Mutations in an antibody Fv modeled against arsenate reductase

An arginine on a helix of arsenate reductase (glutaredoxin) stood out at the binding site, where both chains of the starting antibody Fv met it. All effects on binding described here, like the structures themselves, came from prediction and were not measured in a laboratory.

Target sequence: MTESTESETLRIAFVCVQNAGRSQMVYSFAQREVEQRGLEDATELITGGTRPADHVHDEVVRAMRVVGIDLSGRTPREITFEETQESDYVITMGCSADDVCPAGWAGESRDWNLNDPDGKSAAEVGRIRDEVERRVTDLFDEVEPQL

Starting Fv: VH: QVQLQQSGAELVKPGASVKLSCKASGYDFDKTIIYWVKQRPGQGLEWIGEIIPNPGEKNFNEKFKSKATLTVDKSSSTAYMQLSSLTSEDSAVYYCTREDYDDYWGQGTLVTVSA VL: DIQMTQSPASLSVSVGETVTITCRASENIGSSLAWYQQKQGKSPQLLVYAASNLADGVPSRFSGSGSGTQYSLKINSLQSEDFGSYYCQHSGVYYLTFGGGTKLEIK

The predicted pose of the binder on its target:
């Protein structure tokens, strides 16, 4: 059965607890990959937390400036079951897929066991950022052929 | 081995300008924030401002916005600070350092402004 | 603008004593606070980052604590090499601020 282009969109949710560290970095590198690969019409990205903070962690904002990404205007937000229900992939980091994905959901969850940047040194946050960048690149290398 | 090597002492006249250098080695210059600190004799530390070598973003302490100009030369991994319209209040040691908390500071450059 | 008020400005103590230096922020700064040591004629050296984490190679007699607006650096069992100046430092996203410093002198 043939559907519209929008019904063929790959939907990926990036979720952590506070939406102020890891998921913000992951989401931002994913946006860059979509732009660089020309996948804007084939993908839909969302990010949120289970208990969002008031703002992105200052150490994360500073670390991402080093790669030309400004997170200072980002507002952490709560992810909803509706949003995860609509996603093909839910990638969690520091929270459980059971807490964010509805029972009977047919998509794929993955747990990225990323170190928490909160309260870490600039060097440690930089290493986490670089690991995030690598994992996001690998994710899009994997999924792009399916689009 | 990470190093930040600063240029030598400067003796300058009031009203002149001076350009200080800070040469980095042993790490990826483009992946750090470089910032500059002033310390007058017998006094505390003052942050002057910062520069991110790529893409060249700068932020300043408001006190120093019209006094200091920050630049980088990525090909030589060197950061520069130019101080303009010098007065005796500018006589100080100036340090460069990097953000990454690996505790790397330059050795300091003494600037003496004397009529 | 966030102001950092450091006290005392100077302190005269003997080897073996315990010293506490305080730093107060004009606003809540969370864990965005570091402590530096500076010996005469030398560059500053990092002691504590993120309010309470000891930098590599720093002796365990140093410790940092605090949150919100009140922070402390504690030196247990002071050694002769610990004399010098100490500074707290707050890192905002686009600016940094140093406290006024504490000069630690041998009695």
């Amino acid at each position: 059965m043939t559907e519209s282009t929008e019904s063929e969109t790959l939907r990926i949710a990036f979720v952590c607890v506070q939406n102020a560290g890891r998921s913000q970095m992951v989401y931002s590198f994913a946006q860059r990959e979509v732009e660089q690969r020309g996948l804007e019409d084939a993908t839909e990205l969302i990010t949120g937390g289970t208990r969002p903070a008031d703002h992105v962690h200052d150490e994360v904002v500073r670390a991402m400036r080093v790669v030309g990404i400004d997170l200072s205007g980002r507002t952490p937000r709560e992810i909803t079951f509706e949003e995860t229900q609509e996603s093909d992939y839910v990638i969690t980091m520091g929270c459980s897929a059971d807490d964010v994905c509805p029972a009977g959901w047919a998509g794929e969850s993955r747990d990225w066991n990323l170190n928490d940047p909160d309260g870490k040194s600039a060097a440690e946050v930089g290493r986490i950022r670089d690991e995030v960048e690598r994992r996001v690149t690998d994710l899009f290398d994997e999924v792009e052929p399916q689009l | 081995q990470v190093q930040l090597q600063q240029s030598g002492a400067e003796l300058v006249k009031p009203g002149a300008s001076v350009k200080l250098s800070c040469k980095a080695s042993g790490y990826d210059f483009d992946k750090t924030i470089i910032y500059w600190v002033k310390q007058r004799p017998g006094q505390g530390l003052e942050w002057i401002g910062e520069i991110i070598p790529n893409p060249g973003e700068k932020n300043f302490n408001e006190k120093f916005k019209s006094k200091a100009t920050l630049t980088v030369d990525k090909s030589s991994s060197t950061a520069y600070m130019q101080l303009s319209s010098l007065t005796s209040e500018d006589s100080a040691v100036y340090y460069c350092t990097r953000e990454d908390y690996d505790d790397y500071w330059g050795q300091g450059t003494l600037v003496t402004v004397s009529a | 603008d966030i102001q950092m008020t450091q006290s005392p400005a100077s302190l005269s103590v003997s080897v073996g004593e315990t010293v506490t230096i305080t730093c107060r922020a004009s606003e809540n700064i969370g864990s965005s606070l570091a402590w530096y040591q500076q010996k005469q004629g030398k560059s500053p050296q990092l002691l504590v980052y993120a309010a309470s984490n000891l930098a590599d190679g720093v002796p365990s007699r140093f410790s940092g604590s605090g949150s919100g607006t009140q922070y402390s650096l504690k030196i247990n069992s002071l050694q002769s090499e610990d004399f010098g100046s100490y500074y707290c430092q707050h890192s905002g996203v686009y600016y940094l601020t140093f406290g006024g410093g504490t000069k630690l002198e041998i009695k």

Numbering ran sequentially along each chain. The arginine, target Arg62, and nearby Arg65 faced heavy-chain carboxylates and the light-chain CDR-L3 backbone. The site extended to a second helical stretch, from target Ala122 to Glu133. Each variant was compared with the reference, the best design up to that point.

What heavy-chain Glu50 to Thr, heavy-chain Asp102 to Glu and light-chain Tyr94 to Met did to predicted binding was weaken it. Thr50 lacked the salt bridges of Glu50 to target Arg62 and Arg65. Met94 still lay against Arg65 but lost the tyrosine's hydrogen bonds to target Asp70 and Ser72, while position 102 had hardly touched the target. Either lost set of contacts could have contributed, and the starting design remained the reference.

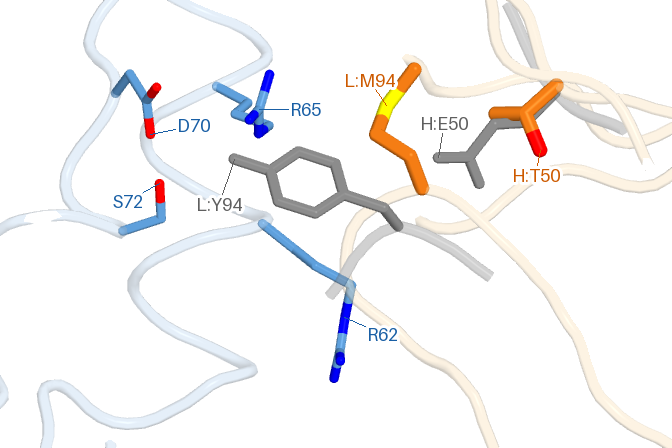
Light-chain Tyr94 to Met and heavy-chain Glu50 to Thr, with old side chains in gray, new ones in orange, and target Arg62, Arg65, Asp70 and Ser72 in blue. These views use one predicted model apiece and draw its polar contacts as dashes; only those that persist from model to model count as bonds in the text.

In our computational screen, heavy-chain Ile33 to Ser with light-chain Tyr94 to Val was predicted to weaken binding greatly. Ile33 had rested on target Val66, and Tyr94 on Arg65 and Ser72. Both replacements offered less nonpolar surface, but the variant could not be placed reliably, so its contacts were unknown. It was dropped.

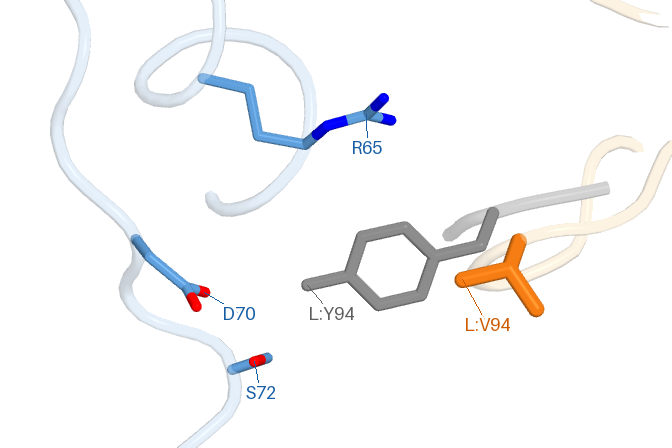
Light-chain Tyr94 to Val, laid onto the earlier pose, with target Arg65, Asp70 and Ser72.

Introducing light-chain Asn53 to Tyr and Tyr94 to Asn gave a steep decline in predicted binding. Asn53 in CDR-L2 had hydrogen-bonded to the backbone of target Gly119, and Asn94 offered no ring to lay against Arg65. With no dependable model of this complex, the cause stayed uncertain, and neither mutation was kept.

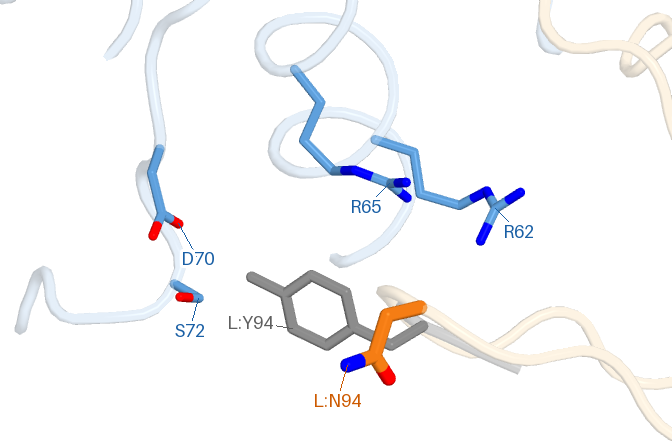
Light-chain Tyr94 to Asn near target Arg62, Arg65, Asp70 and Ser72.

The modeled complex suggested that light-chain Val93 to Ala tightened binding. Valine had touched target Asp58 and Val61; alanine kept the Val61 contact and the backbone hydrogen bonds to Arg62 and Arg65. Target Arg62 gained contact with heavy-chain Ile33 and a hydrogen bond from light-chain Ser91, although light-chain Tyr94 lost its bond to Ser72. The smaller side chain may have let CDR-L3 settle more favorably around the arginine. This variant became the reference.

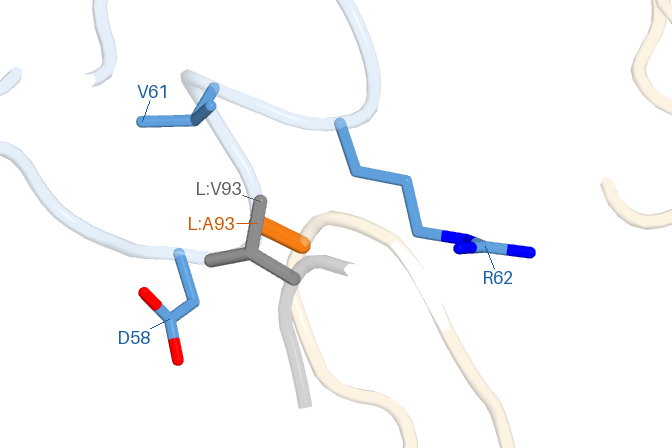
Light-chain Val93 to Ala beside target Asp58, Val61 and Arg62.

What light-chain Tyr94 to Val and Leu96 to Phe did to modeled binding was weaken it sharply. Val94 retained contact with target Arg65 but lost Val61 and Asp70, and Phe96 only grazed Arg62, against which leucine had rested. Arg62 also lost its salt bridge to heavy-chain Glu50 and its bond to the light-chain Ala93 backbone, suggesting a disturbed fit. The pair was discarded.

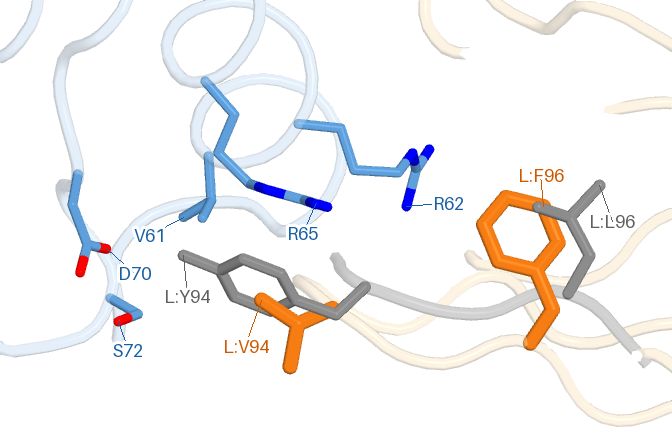
Light-chain Tyr94 to Val and Leu96 to Phe with target Val61, Arg62, Arg65, Asp70 and Ser72.

In the screen, heavy-chain Pro55 to Phe with light-chain Ser32 to Asn and Ser91 to Ile was predicted to strengthen binding. Pro55 in CDR-H2 had made no lasting contact, whereas phenylalanine covered target Val66, Val67 and Gly68. Ile91 exchanged a hydrogen bond to target Arg62 for packing against it, and Asn32 remained peripheral. Added nonpolar contact was a plausible explanation, though no mutation was isolated. All three were carried forward.

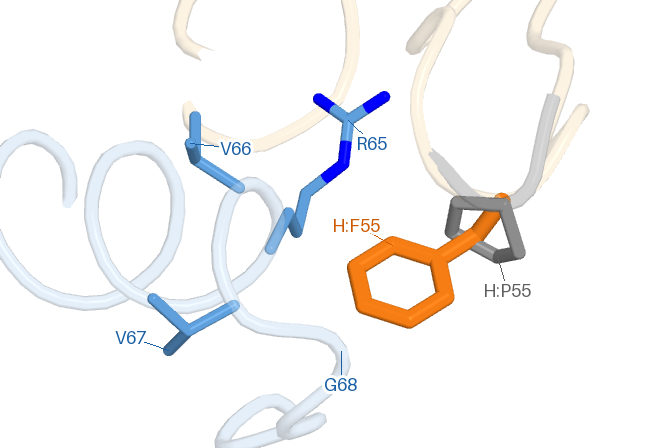
Heavy-chain Pro55 to Phe next to target Arg65, Val66, Val67 and Gly68.

Introducing heavy-chain Lys31 to Arg, heavy-chain Asp100 to Gln and light-chain Tyr94 to Phe gave an improvement in predicted binding. Lys31 had only brushed target Val66 in the reference; Arg31 formed salt bridges with Asp130 and Glu133, despite the like charge of nearby Arg129. Gln100 turned marginal contacts into packing against target Ala63 and Val66 and a hydrogen bond to Arg129. Phe94 lost the bond to Asp70 but stayed against Val61, Arg65 and Ser72, suggesting that the ring mattered more than the hydroxyl. This variant became the reference.

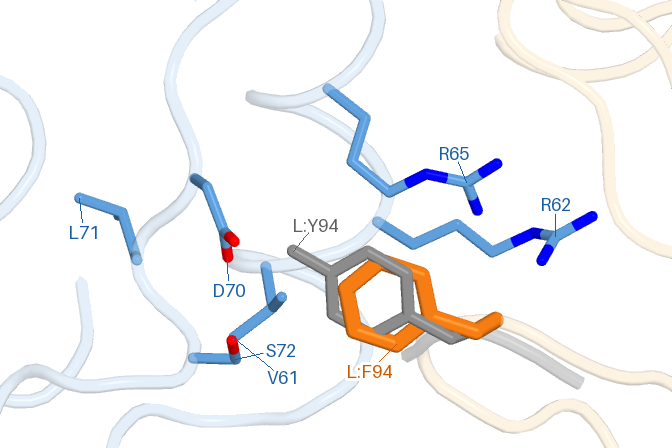
Light-chain Tyr94 to Phe among target Val61, Arg62, Arg65, Asp70, Leu71 and Ser72.

The model suggested that light-chain Tyr95 to Trp left binding about the same. Both rings merely skimmed target Arg62, so the extra bulk apparently found nothing to cover. Tyr95 was retained.

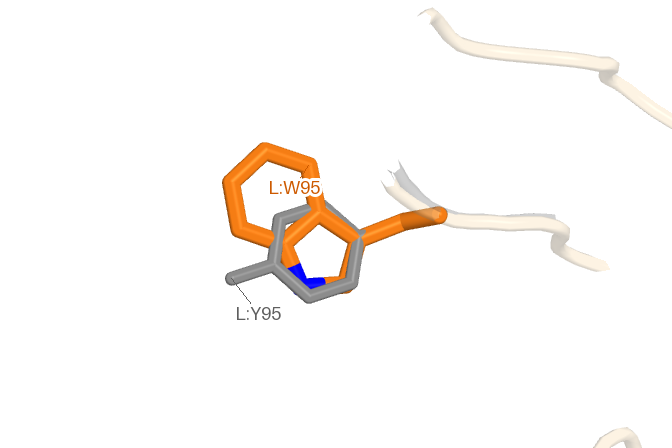
Light-chain Tyr95 to Trp, with no target residue close enough to be drawn.

What heavy-chain Asn54 to Gly, heavy-chain Gln100 to Ile and light-chain Leu96 to Ile did to predicted binding was leave it roughly as it was. Gly54 gave up a faint contact with target Val66. Ile100 lost the glutamine's contacts and only neared Ala122, and heavy-chain Tyr101 lost hydrogen bonds to target Arg129 and Asp130. New packing of Ile96 against Arg62 and of heavy-chain Phe55 against Val66 may have compensated. The reference stood.

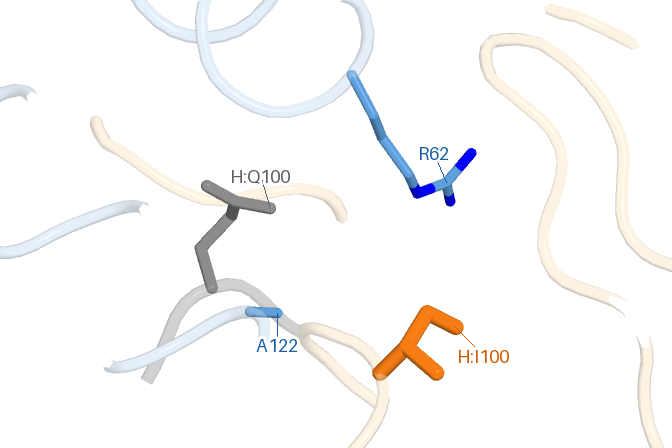
Heavy-chain Gln100 to Ile, with the old binder laid onto the new pose, near target Arg62 and Ala122.

In the screen, heavy-chain Ile52 to Val, heavy-chain Glu57 to Thr and light-chain Tyr95 to Thr were together predicted to leave binding essentially unchanged. Val52 preserved the packing against target Arg65, and position 95 stayed marginal. Thr57 lost the salt bridge to Arg65, and heavy-chain Tyr101 again lost its hydrogen bonds, without evident cost. None of these mutations was adopted.

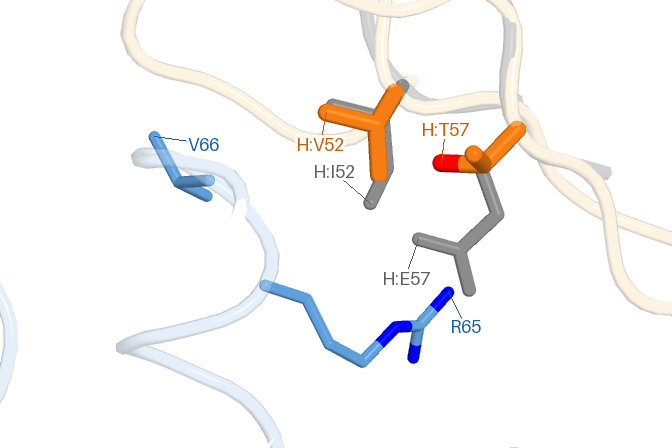
Heavy-chain Ile52 to Val and Glu57 to Thr beside target Arg65 and Val66.

Introducing heavy-chain Glu57 to Ser alone gave no clear shift in predicted binding. Serine made no stable contact in place of the salt bridge to target Arg65. That bridge appeared dispensable, perhaps because heavy-chain Glu50 also paired with the arginine. The reference kept Glu57.

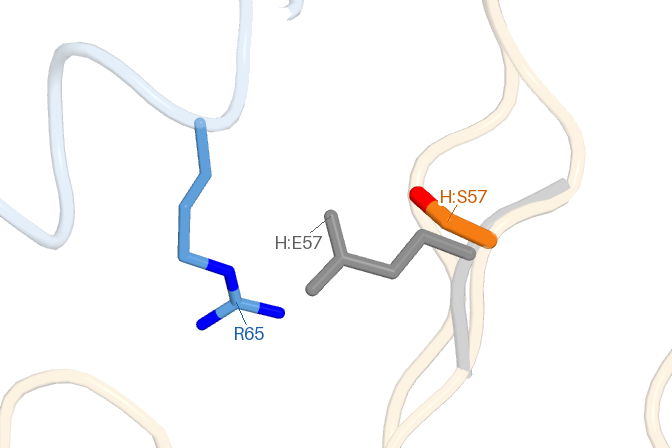
Heavy-chain Glu57 to Ser near target Arg65.

The modeled complex suggested that heavy-chain Phe55 to Gln with Gln100 to Phe tightened binding. Gln55 traded packing against target Val67 and Gly68 for a hydrogen bond to the Arg65 backbone. Phe100 in CDR-H3 lost the bond to Arg129 but spanned both helices, contacting Arg62, Ala63 and Val66 on one and Ala122, Val125 and Gly126 on the other. This largely nonpolar surface probably suited a broad ring, although new hydrogen bonds from heavy-chain Arg31 and Asn54 and light-chain Asn53 may also have helped. Both mutations entered the reference.

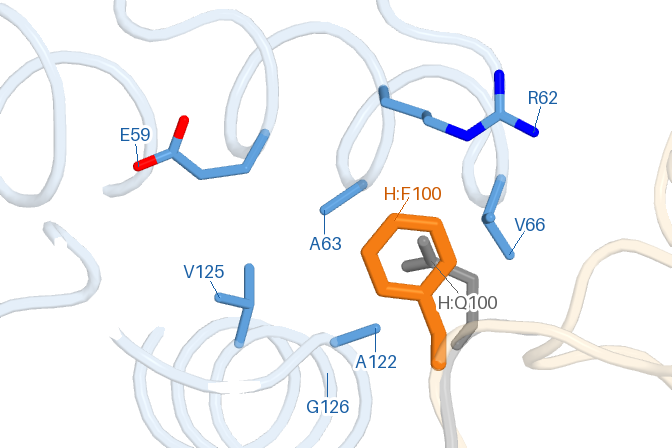
Heavy-chain Gln100 to Phe among target Glu59, Arg62, Ala63, Val66, Ala122, Val125 and Gly126.

What heavy-chain Gln55 to Ala, Phe100 to Ile and Asp102 to Gly did to predicted binding was weaken it greatly. Ala55 lost the bond to the target Arg65 backbone, and Gly102 lost only slight contacts. Ile100 touched target Glu59, Arg62 and Ala122 but no longer Ala63, Val66, Val125 or Gly126. As in the earlier isoleucine variant, hydrophobicity alone seemed insufficient to fill this space. The variant was set aside.

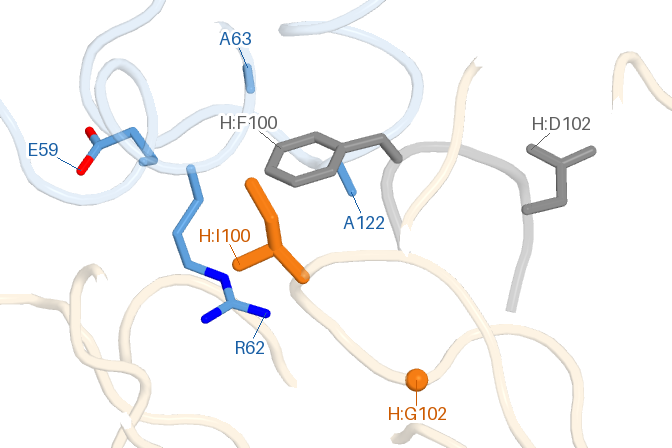
Heavy-chain Phe100 to Ile and Asp102 to Gly, with the old binder laid onto the new pose, near target Glu59, Arg62, Ala63 and Ala122.

In the screen, heavy-chain Arg31 to Asp, heavy-chain Gln55 to Trp and light-chain Gly92 to Glu were together predicted to weaken binding severely. Asp31 lost the salt bridges to target Asp130 and Glu133, and heavy-chain Phe100 slipped off Val125 and Gly126. Trp55 and Glu92 preserved their predecessors' hydrogen bonds to target Arg65 and Arg62, respectively. Charge reversal near an acidic patch was therefore the likeliest cause, though it was not tested alone. The reference was unchanged.

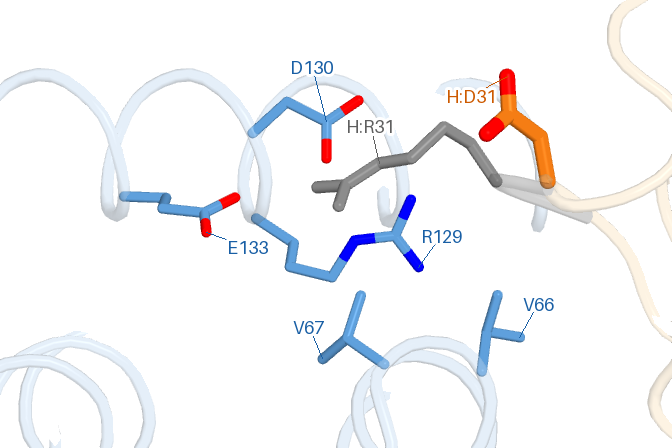
Heavy-chain Arg31 to Asp with target Val66, Val67, Arg129, Asp130 and Glu133.

The best design differed from the start by heavy-chain Arg31, Gln55 and Phe100 and light-chain Asn32, Ile91, Ala93 and Phe94. It was predicted to bind far better, with a confidently modeled interface.

Final Fv: VH: QVQLQQSGAELVKPGASVKLSCKASGYDFDRTIIYWVKQRPGQGLEWIGEIIPNQGEKNFNEKFKSKATLTVDKSSSTAYMQLSSLTSEDSAVYYCTREFYDDYWGQGTLVTVSA VL: DIQMTQSPASLSVSVGETVTITCRASENIGSNLAWYQQKQGKSPQLLVYAASNLADGVPSRFSGSGSGTQYSLKINSLQSEDFGSYYCQHIGAFYLTFGGGTKLEIK

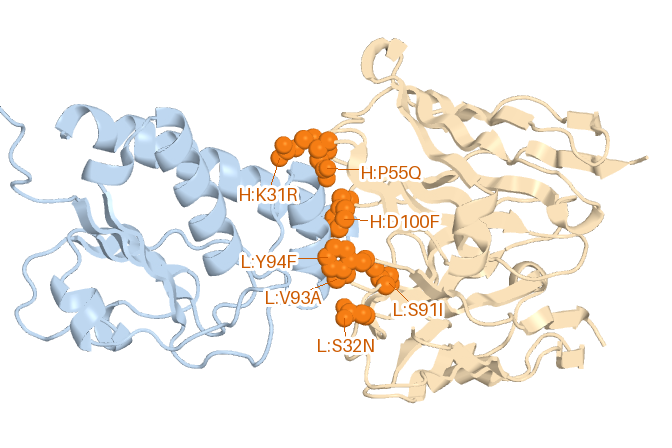
The final complex, with the target in pale blue, the binder in pale orange and side chains that differ from the start as orange spheres.

Overall, the predictions favored a binder that surrounded target Arg62 and Arg65 with carboxylates at heavy-chain 50 and 99 and with the backbone of light-chain 92 and 93, where alanine at 93 was preferred to valine. They also favored phenylalanine at heavy-chain 100 between the helices, an aromatic ring at light-chain 94 against Arg65, and arginine at heavy-chain 31 facing Asp130 and Glu133. Heavy-chain Ile33 supplied nonpolar contact and Gln55 a bond to the target backbone, while heavy-chain 57 and light-chain 95 tolerated change. The changes to avoid, all inferred from combined mutations, were nonaromatic residues at light-chain 94, loss of the charge at heavy-chain 50, loss of the ring at heavy-chain 100, and an acid at heavy-chain 31.